The surface covered by this nanobody lay on SoxR, a bacterial redox-sensitive transcriptional activator. It took in a helix bearing an arginine and two tyrosines, a second arginine on a nearby loop, and another loop with exposed backbone leading into a helix.

SoxR sequence: MPGQAFKKDPLLPIGEITKRSGVAASALRYYESLGLISSSRQGSSRRFFPRSTLRRVAFIIFAQKIGYSLDEIGKQLARLPTDKLPTNDDWQALSRGWKQQVAQRINELQRLDMDLDHCIGCGCLSLQHCKLANPNDSAGNGGTGPRRWLSDEMPEQE

Starting nanobody: QVQLVESGGGLVQAGGSLRLSCAASGSSYKYVFMGWYRQAPGKQRELVATIDSGGEIDYADSVKGRFTISRDNAKNTVYLQMNSLKPEDTAVYYCRHDVDPRGRLIDYWGQGTQVTVSS

Modelled complex:
């Protein structure tokens, strides 16, 4: 393949990563301790990160806002190539399910909003009978978790 | 839910000192790091200092040697000792507290305390 070149990926000191990303050095060290990013010392006590780390950090921040745990994010990042710089297609493949996850979160928030109207608007202040606080209590079932809020479907009774 | 309350701000002459405190109330989560940020009028919020759970500290270059961050884990409180204050240190100072209760790093912020350094 004539003319194909990899992008250079120069090392940046941790201070430059914090400046460009807006992420505190303490948070970057935490991400490193979890294996989400990797540094080198270049013969000094200071951490240096590849410039490509900026995109990894942006991915981590955005995925957390979507609702993924750092463990889940680590599994997603592990699918990137390790022997070359990831391409735009590689990053797009990682985020393929993000639109569905965002849509699910929107549905959950819309259901919460409707449930607040029913709990607060009706004058019901009992947490034991409110669907917002105890979604599974009405049937005598000891189940946990807001299953209505995890559904892909909007409530039919709206 | 963690609520952060800053105290210790005020007006001080250049060369003076102030000690900021930030107490966390509500649920106690194990922190990842604590820190201080500041924002001067018309400027972006900037990092001042952080201390992580292992005790590693970072300072902005502009405050290194003048400011000291510390914490009291028993009280869930972080402090910022500010010495040799300059007019350029005038800003609203915000406490930040990052926790990871469920494998997601969550940041909490205080409402801020004003520090004004007169020449």
């Amino acid at each position: 393949m004539p003319g194909q070149a990899f992008k250079k990926d120069p090392l940046l000191p941790i201070g430059e990563i914090t400046k460009r990303s807006g992420v505190a050095a303490s948070a970057l060290r935490y991400y490193e301790s979890l294996g989400l990013i990797s540094s080198s010392r270049q013969g000094s006590s200071r951490r240096f990160f590849p410039r490509s780390t900026l995109r990894r950090v942006a991915f981590i921040i955005f995925a957390q806002k979507i609702g993924y745990s750092l463990d889940e994010i680590g599994k997603q990042l592990a699918r990137l190539p390790t022997d070359k710089l990831p391409t735009n297609d590689d990053w797009q493949a990682l985020s393929r399910g993000w639109k569905q996850q965002v849509a699910q979160r929107i549905n959950e928030l819309q259901r919460l909003d409707m449930d607040l109207d029913h709990c607060i608007g009706c004058g019901c202040l009992s947490l034991q009978h409110c669907k917002l606080a105890n979604p599974n209590d009405s049937a005598g079932n000891g189940g946990t978790g807001p299953r209505r809020w995890l559904s892909d479907e909007m409530p039919e009774q709206e | 839910q963690v609520q952060l309350v800053e105290s210790g701000g005020g007006l001080v002459q250049a060369g003076g000192s102030l000690r900021l405190s930030c107490a966390a109330s509500g649920s106690s989560y194990k922190y990842v790091f604590m820190g201080w940020y500041r924002q001067a009028p018309g400027k972006q919020r900037e990092l001042v200092a952080t201390i992580d759970s292992g005790g590693e500290i970072d300072y902005a270059d502009s405050v290194k040697g003048r400011f000291t961050i510390s914490r009291d884990n028993a009280k869930n409180t972080v402090y910022l000792q500010m010495n040799s204050l300059k007019p350029e240190d005038t800003a609203v100072y915000y406490c930040r507290h990052d926790v990871d209760p469920r494998g997601r790093l969550i940041d909490y912020w205080g409402q801020g305390t004003q520090v004004t350094v007169s020449s």

All structures and binding effects described here came from computation, and none was measured. Residues are numbered sequentially along each chain, without an antibody numbering scheme.

In the starting model, the nanobody's first binding loop, CDR1, rested against the target from Ala24 to Tyr30. CDR2 presented acidic side chains to SoxR Arg29 and Arg47, while CDR3 reached SoxR Tyr30, Tyr31, Gln64 and Leu70. Every mutation was made in the nanobody, and each mutant was built on and compared with the current lead, initially the starting design.

The first mutation, Asp52→Ile, replaced a CDR2 aspartate that formed a salt bridge with SoxR Arg29. Predicted affinity was far lower, and the mutant could not be placed reliably on the target. Isoleucine has no charge to offer an arginine, so loss of the ion pair was the likely cause.

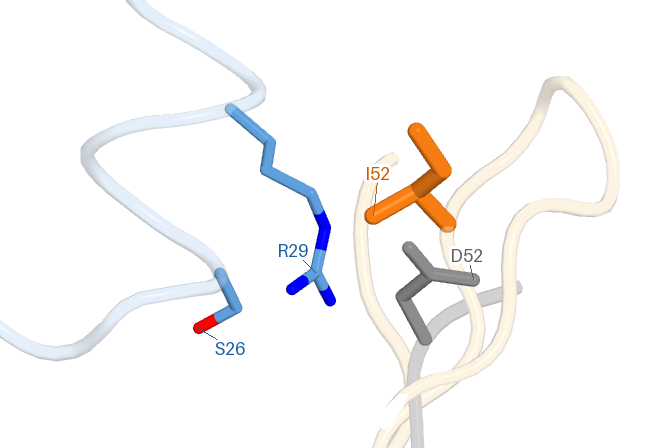
Asp52→Ile beside SoxR Ser26 and Arg29, with the old side chain in gray, the new one in orange and target residues in blue. The close-ups each come from a single predicted structure, whose polar contacts are dashed; some don't hold up in repeat predictions, and the text doesn't count them.

Glu56→Asp was paired with Arg104→Leu. Glu56 had formed salt bridges with SoxR Arg29 and Arg47, while Arg104, in CDR3, only grazed the target's Gln64, Gly67, Tyr68 and Leu70. The predicted effect was negative, with no dependable bound structure. Aspartate is one methylene shorter than glutamate and may have fallen short of the arginines, but either mutation could have been responsible.

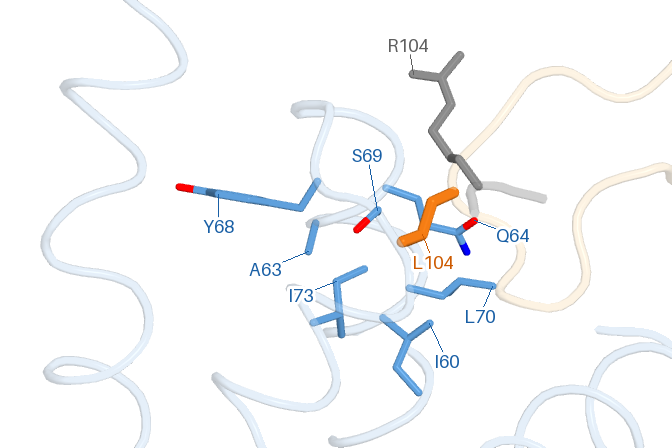
Arg104→Leu, overlaid on the earlier pose, near SoxR Gln64, Tyr68, Ser69 and Leu70.

Another mutant combined Glu56→Asp with Asp58→Glu, shortening the acid that bridged both target arginines and lengthening one that paired with SoxR Arg29. Predicted affinity fell sharply, and the binding geometry became uncertain. Because net charge was unchanged, the result suggested that the placement of the carboxylates mattered.

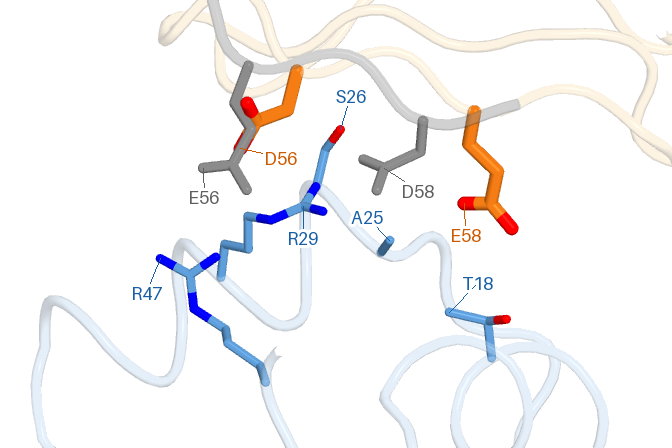
Glu56→Asp and Asp58→Glu with SoxR Ala25, Ser26, Arg29 and Arg47.

Asp52→Asn exchanged a salt-bridge partner of SoxR Arg29 for a neutral amide of similar shape. This mutant had lower predicted affinity and no well-defined placement. The penalty was smaller than with isoleucine, perhaps because asparagine can still form hydrogen bonds, but both results pointed to a need for negative charge here.

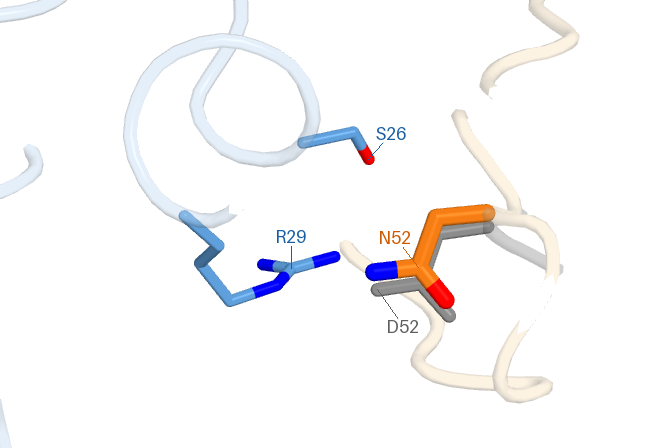
Asp52→Asn, superimposed on the earlier pose, beside SoxR Ser26 and Arg29.

Glu56→Gln came with Gly103→Trp. The glutamate had engaged both target arginines, and the CDR3 glycine had made a main-chain hydrogen bond to the backbone of SoxR Leu70. The predicted effect was strongly negative, leaving no trustworthy contacts to inspect. Lost charge and added bulk at a close backbone approach were both plausible causes.

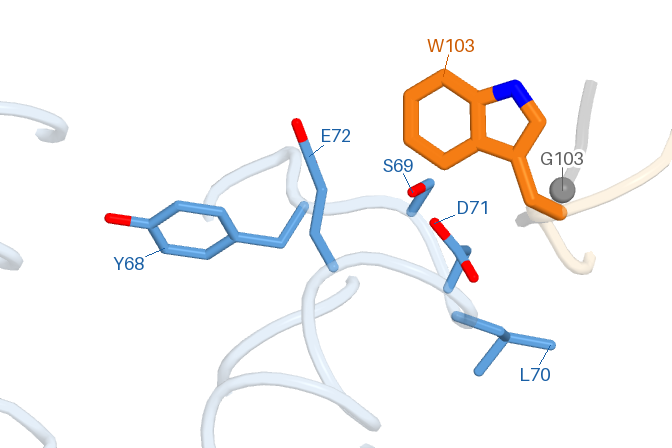
Gly103→Trp, overlaid on the earlier pose, against SoxR Tyr68 through Glu72.

Arg102→Glu reversed the charge of a CDR3 residue that only brushed SoxR Ser69. Predicted affinity was higher, and this mutant became the current lead. The glutamate made the same marginal contact, so the contacts did not explain the gain, although longer-range electrostatics may have contributed.

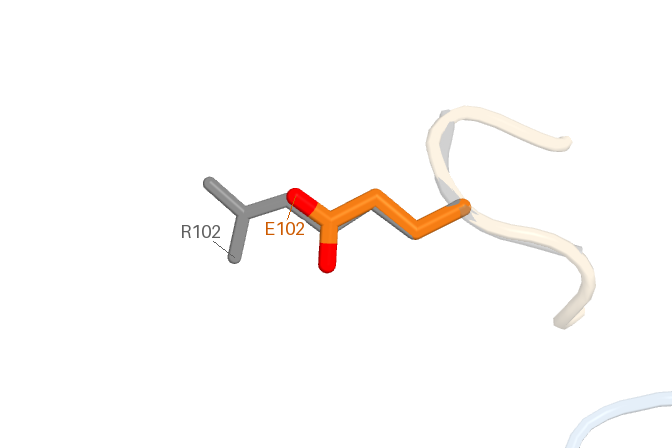
Arg102→Glu, with no target residue near enough to be drawn.

With Glu102 carried forward, Leu105→Pro altered a CDR3 residue that nestled against SoxR Ala27, Tyr30 and Tyr31 and hydrogen-bonded through its backbone to the target's Gln64. The result was much lower predicted affinity and no reliable complex. Proline has less reach, lacks a backbone NH and restricts the chain, so it could have disturbed both packing and loop shape.

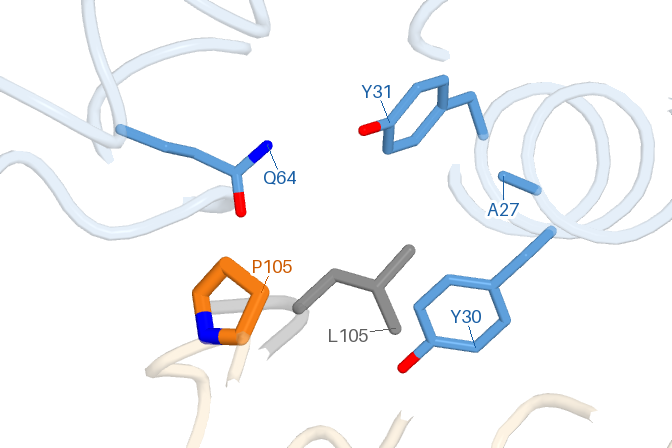
Leu105→Pro, set on the earlier pose, among SoxR Ala27, Tyr30, Tyr31 and Gln64.

Glu56→Asp appeared again, now with Arg104→Asn. In the current lead, Glu56 bridged SoxR Arg29 and Arg47, and Arg104 leaned on the target's Tyr68. The predicted effect was large and negative, and the nanobody's position was unresolved. All three mutants containing Asp56 had fared poorly, which cast suspicion on the shorter acid without isolating it.

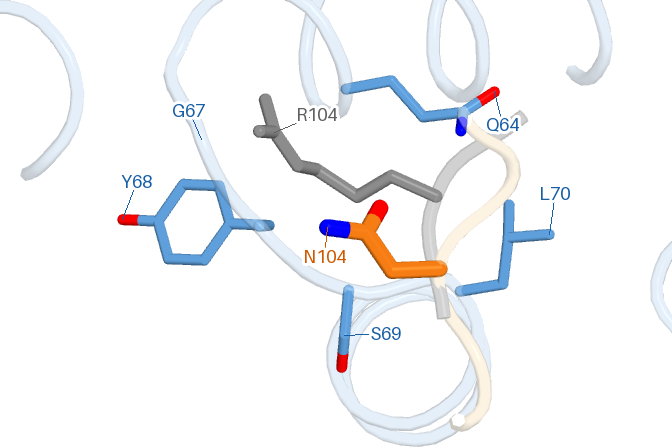
Arg104→Asn near SoxR Gln64 and Gly67 through Leu70.

Asp58→Thr removed one of the CDR2 carboxylates paired with SoxR Arg29. Predicted affinity dropped steeply, and no convincing bound arrangement emerged. A threonine hydroxyl probably could not substitute for the salt bridge, even with the two neighboring acids intact.

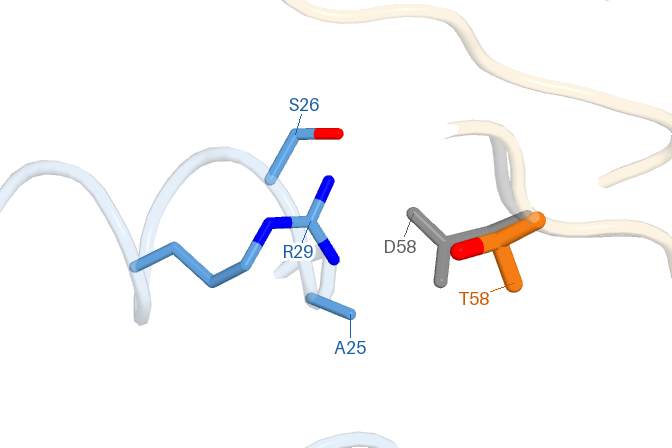
Asp58→Thr, overlaid on the earlier pose, beside SoxR Ala25, Ser26 and Arg29.

Arg104→Gln changed only the residue lying against SoxR Tyr68. Predicted affinity was essentially unchanged, so the current lead kept its arginine. Glutamine preserved the packing and added hydrogen bonds to the backbone of target residues Gly67 and Tyr68. New hydrogen bonds often bring little net benefit because polar groups must give up water to form them, which may have applied here.

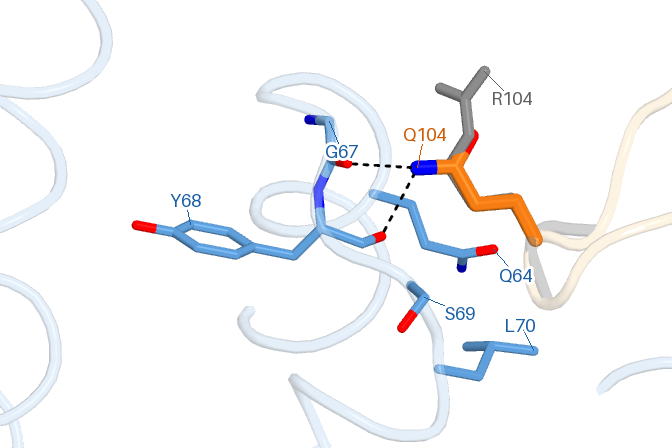
Arg104→Gln with SoxR Gln64, Gly67, Tyr68 and Ser69.

Gly103→Ile put a branched side chain where the nanobody's backbone bonded to that of SoxR Leu70. The predicted effect was strongly negative, with no credible placement on the target. Glycine permits close approaches and backbone angles that larger residues resist, a likely explanation that also fitted the earlier mutant containing Trp103.

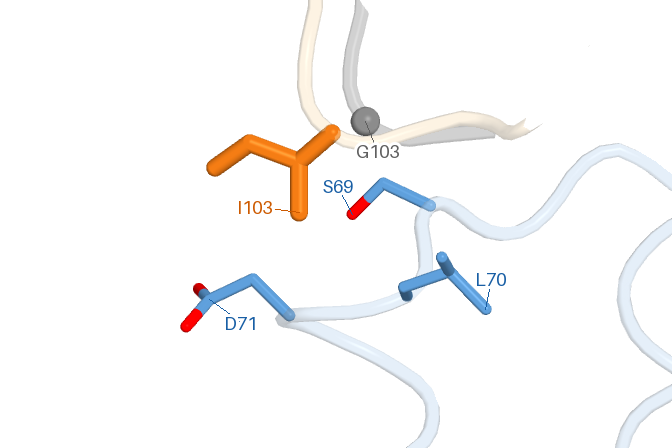
Gly103→Ile next to SoxR Ser69, Leu70 and Asp71.

Asp100→Ile replaced a CDR3 residue that both lay against SoxR Tyr30 and hydrogen-bonded to it. Far lower predicted affinity followed, and the complex was too uncertain to interpret. An isoleucine side chain can cover an aromatic ring but cannot accept a hydrogen bond, so the polar interaction probably mattered.

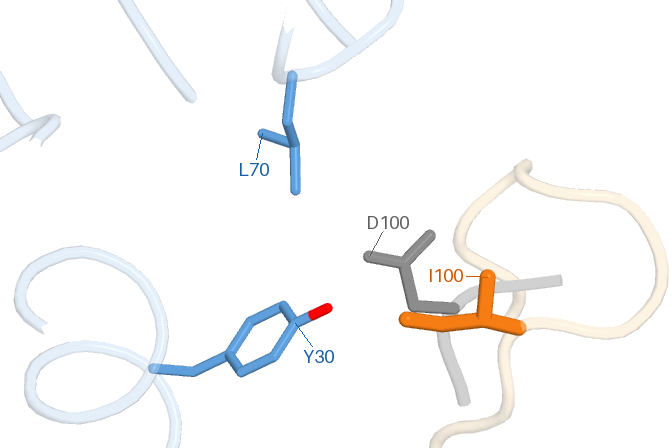
Asp100→Ile, superimposed on the earlier pose, with SoxR Tyr30 and Leu70.

Leu105→Gln introduced a polar side chain where leucine met SoxR Ala27, Tyr30 and Tyr31. Predicted affinity was lower, and the nanobody shifted on the target. Gln105 now touched SoxR Val23 and hydrogen-bonded to the backbone of the adjacent Ala24. Nanobody Asp98 gained a hydrogen bond to target Ser26, and nanobody Val99 settled against target Ser26 and Ala27. Meanwhile, the nanobody's Phe33 lost its packing with SoxR Ala24 and Ala27, and its Thr50 lost a hydrogen bond to SoxR Ser26. The new contacts apparently did not make up for leaving the tyrosine patch.

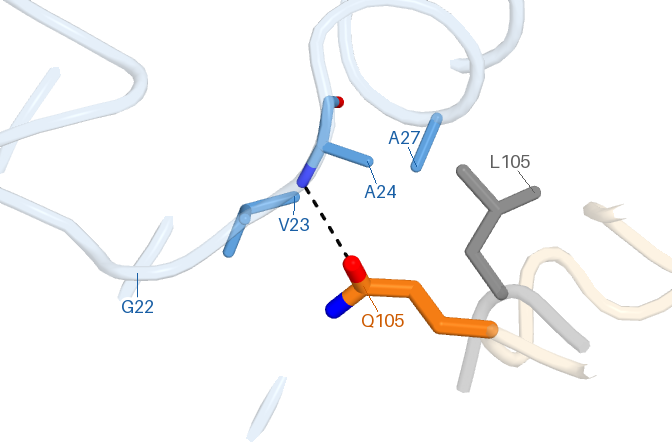
Leu105→Gln near SoxR Gly22, Val23, Ala24 and Ala27, with the earlier nanobody overlaid on the mutant's pose.

Pro101→Ile and Arg104→Phe were made together in CDR3. The proline had no persistent target contact, and the arginine rested on SoxR Tyr68. The predicted effect was positive, and both mutations joined Glu102 in the current lead. Phe104 lay against SoxR Tyr68 and Ser69, Ile101 found no regular partner, and the backbone bond from nanobody Leu105 to target Gln64 disappeared. Aromatic packing may have helped, but so might freeing the loop from proline, and neither mutation was tested alone.

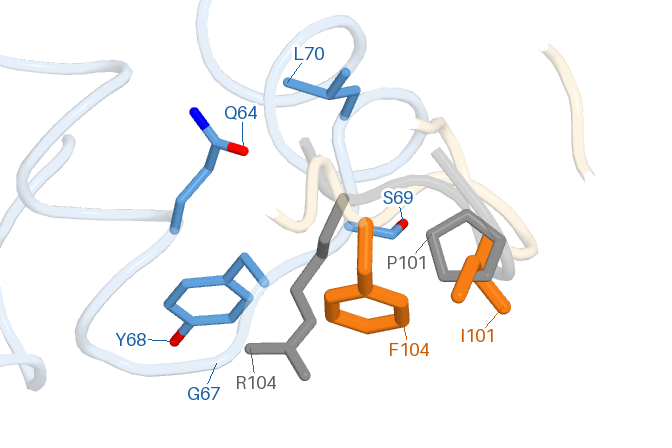
Pro101→Ile and Arg104→Phe with SoxR Gln64 and Gly67 through Leu70.

Phe33→Ala removed a CDR1 ring that sat against SoxR Ser26 and Ala27. Predicted affinity rose, making this mutant the current lead. Alanine only skimmed the target's Ser26, and nanobody Glu56 lost its salt bridge to SoxR Arg29 while keeping the one to Arg47. These losses did not account for the improvement. One possibility was that the ring had crowded the target helix.

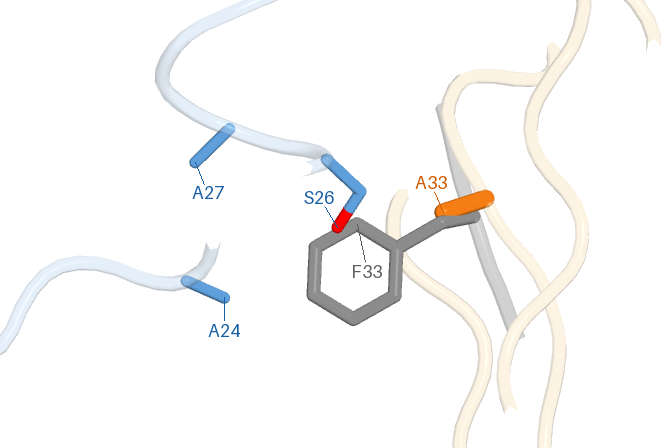
Phe33→Ala beside SoxR Ala24, Ser26 and Ala27.

Glu102→Arg was combined with Leu105→Ala. The glutamate had made glancing contact with SoxR Ser69, while the leucine now fitted against target residues Tyr30, Tyr31 and Leu70. Predicted affinity was much lower. Arg102 had no lasting contact, and Ala105 scarcely reached SoxR Gln64 and Leu70. Lost hydrophobic packing was a likely contributor, though undoing the earlier favorable mutation at position 102 may have added to the cost.

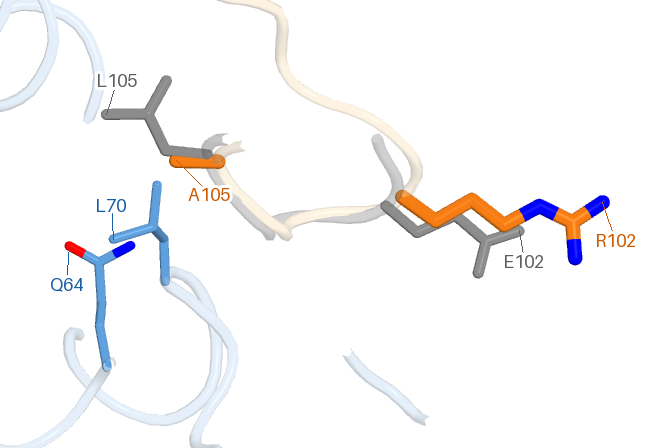
Leu105→Ala and Glu102→Arg with SoxR Gln64 and Leu70, the earlier nanobody overlaid on the mutant's pose.

Phe104→Tyr added a hydroxyl to the ring lying along SoxR Gly67, Tyr68 and Ser69. The predicted effect was neutral, and phenylalanine stayed in the current lead. Tyrosine still covered the target's Tyr68 and Ser69, suggesting that either ring served and the hydroxyl added little.

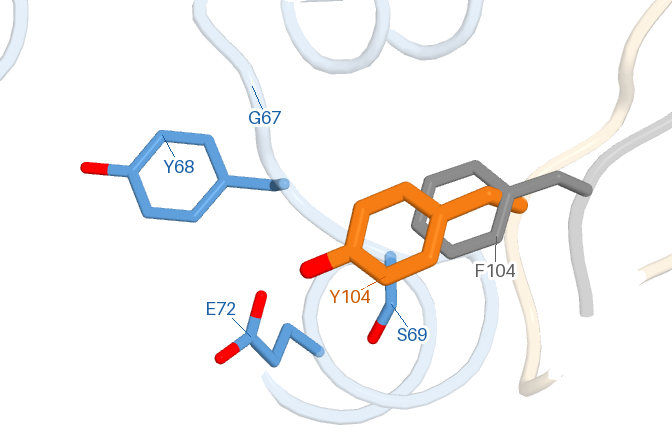
Phe104→Tyr with SoxR Gly67, Tyr68, Ser69 and Glu72.

The best design overall carried Phe33→Ala, Pro101→Ile, Arg102→Glu and Arg104→Phe. Its predicted affinity was far higher than that of the starting nanobody, although its interface was modelled with only moderate confidence.

Final nanobody: QVQLVESGGGLVQAGGSLRLSCAASGSSYKYVAMGWYRQAPGKQRELVATIDSGGEIDYADSVKGRFTISRDNAKNTVYLQMNSLKPEDTAVYYCRHDVDIEGFLIDYWGQGTQVTVSS

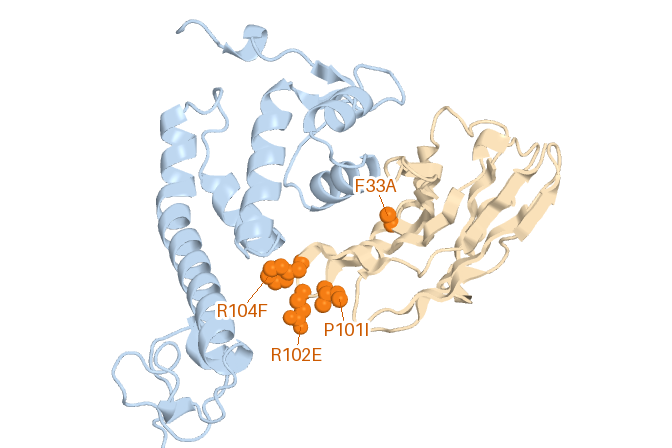
The whole final complex, with SoxR in pale blue, the nanobody in pale orange and side chains that differ from the start as orange spheres.

Taken together, the predictions favored a binder that met SoxR's arginines with well-placed acids: Asp52 and Asp58 for target Arg29, and Glu56 for target Arg47, though Glu56 was never mutated alone. Around SoxR Tyr30, they favored a hydrogen-bonding Asp100 and a sizeable hydrophobic Leu105, which also reached the target's Tyr31 and Leu70. Nanobody Val32 added packing against Tyr30 but went untested. Glycine suited binder position 103, where the backbone met that of SoxR Leu70.

Around that core, the predictions preferred a small alanine at binder position 33 and glutamate over arginine at 102. With Ile101 present, either phenylalanine or tyrosine suited position 104, against SoxR Tyr68 and Ser69. They argued against neutralizing or resizing the CDR2 acids, making position 100 hydrophobic, adding bulk at 103, or trading Leu105 for a small, polar or backbone-restricting residue.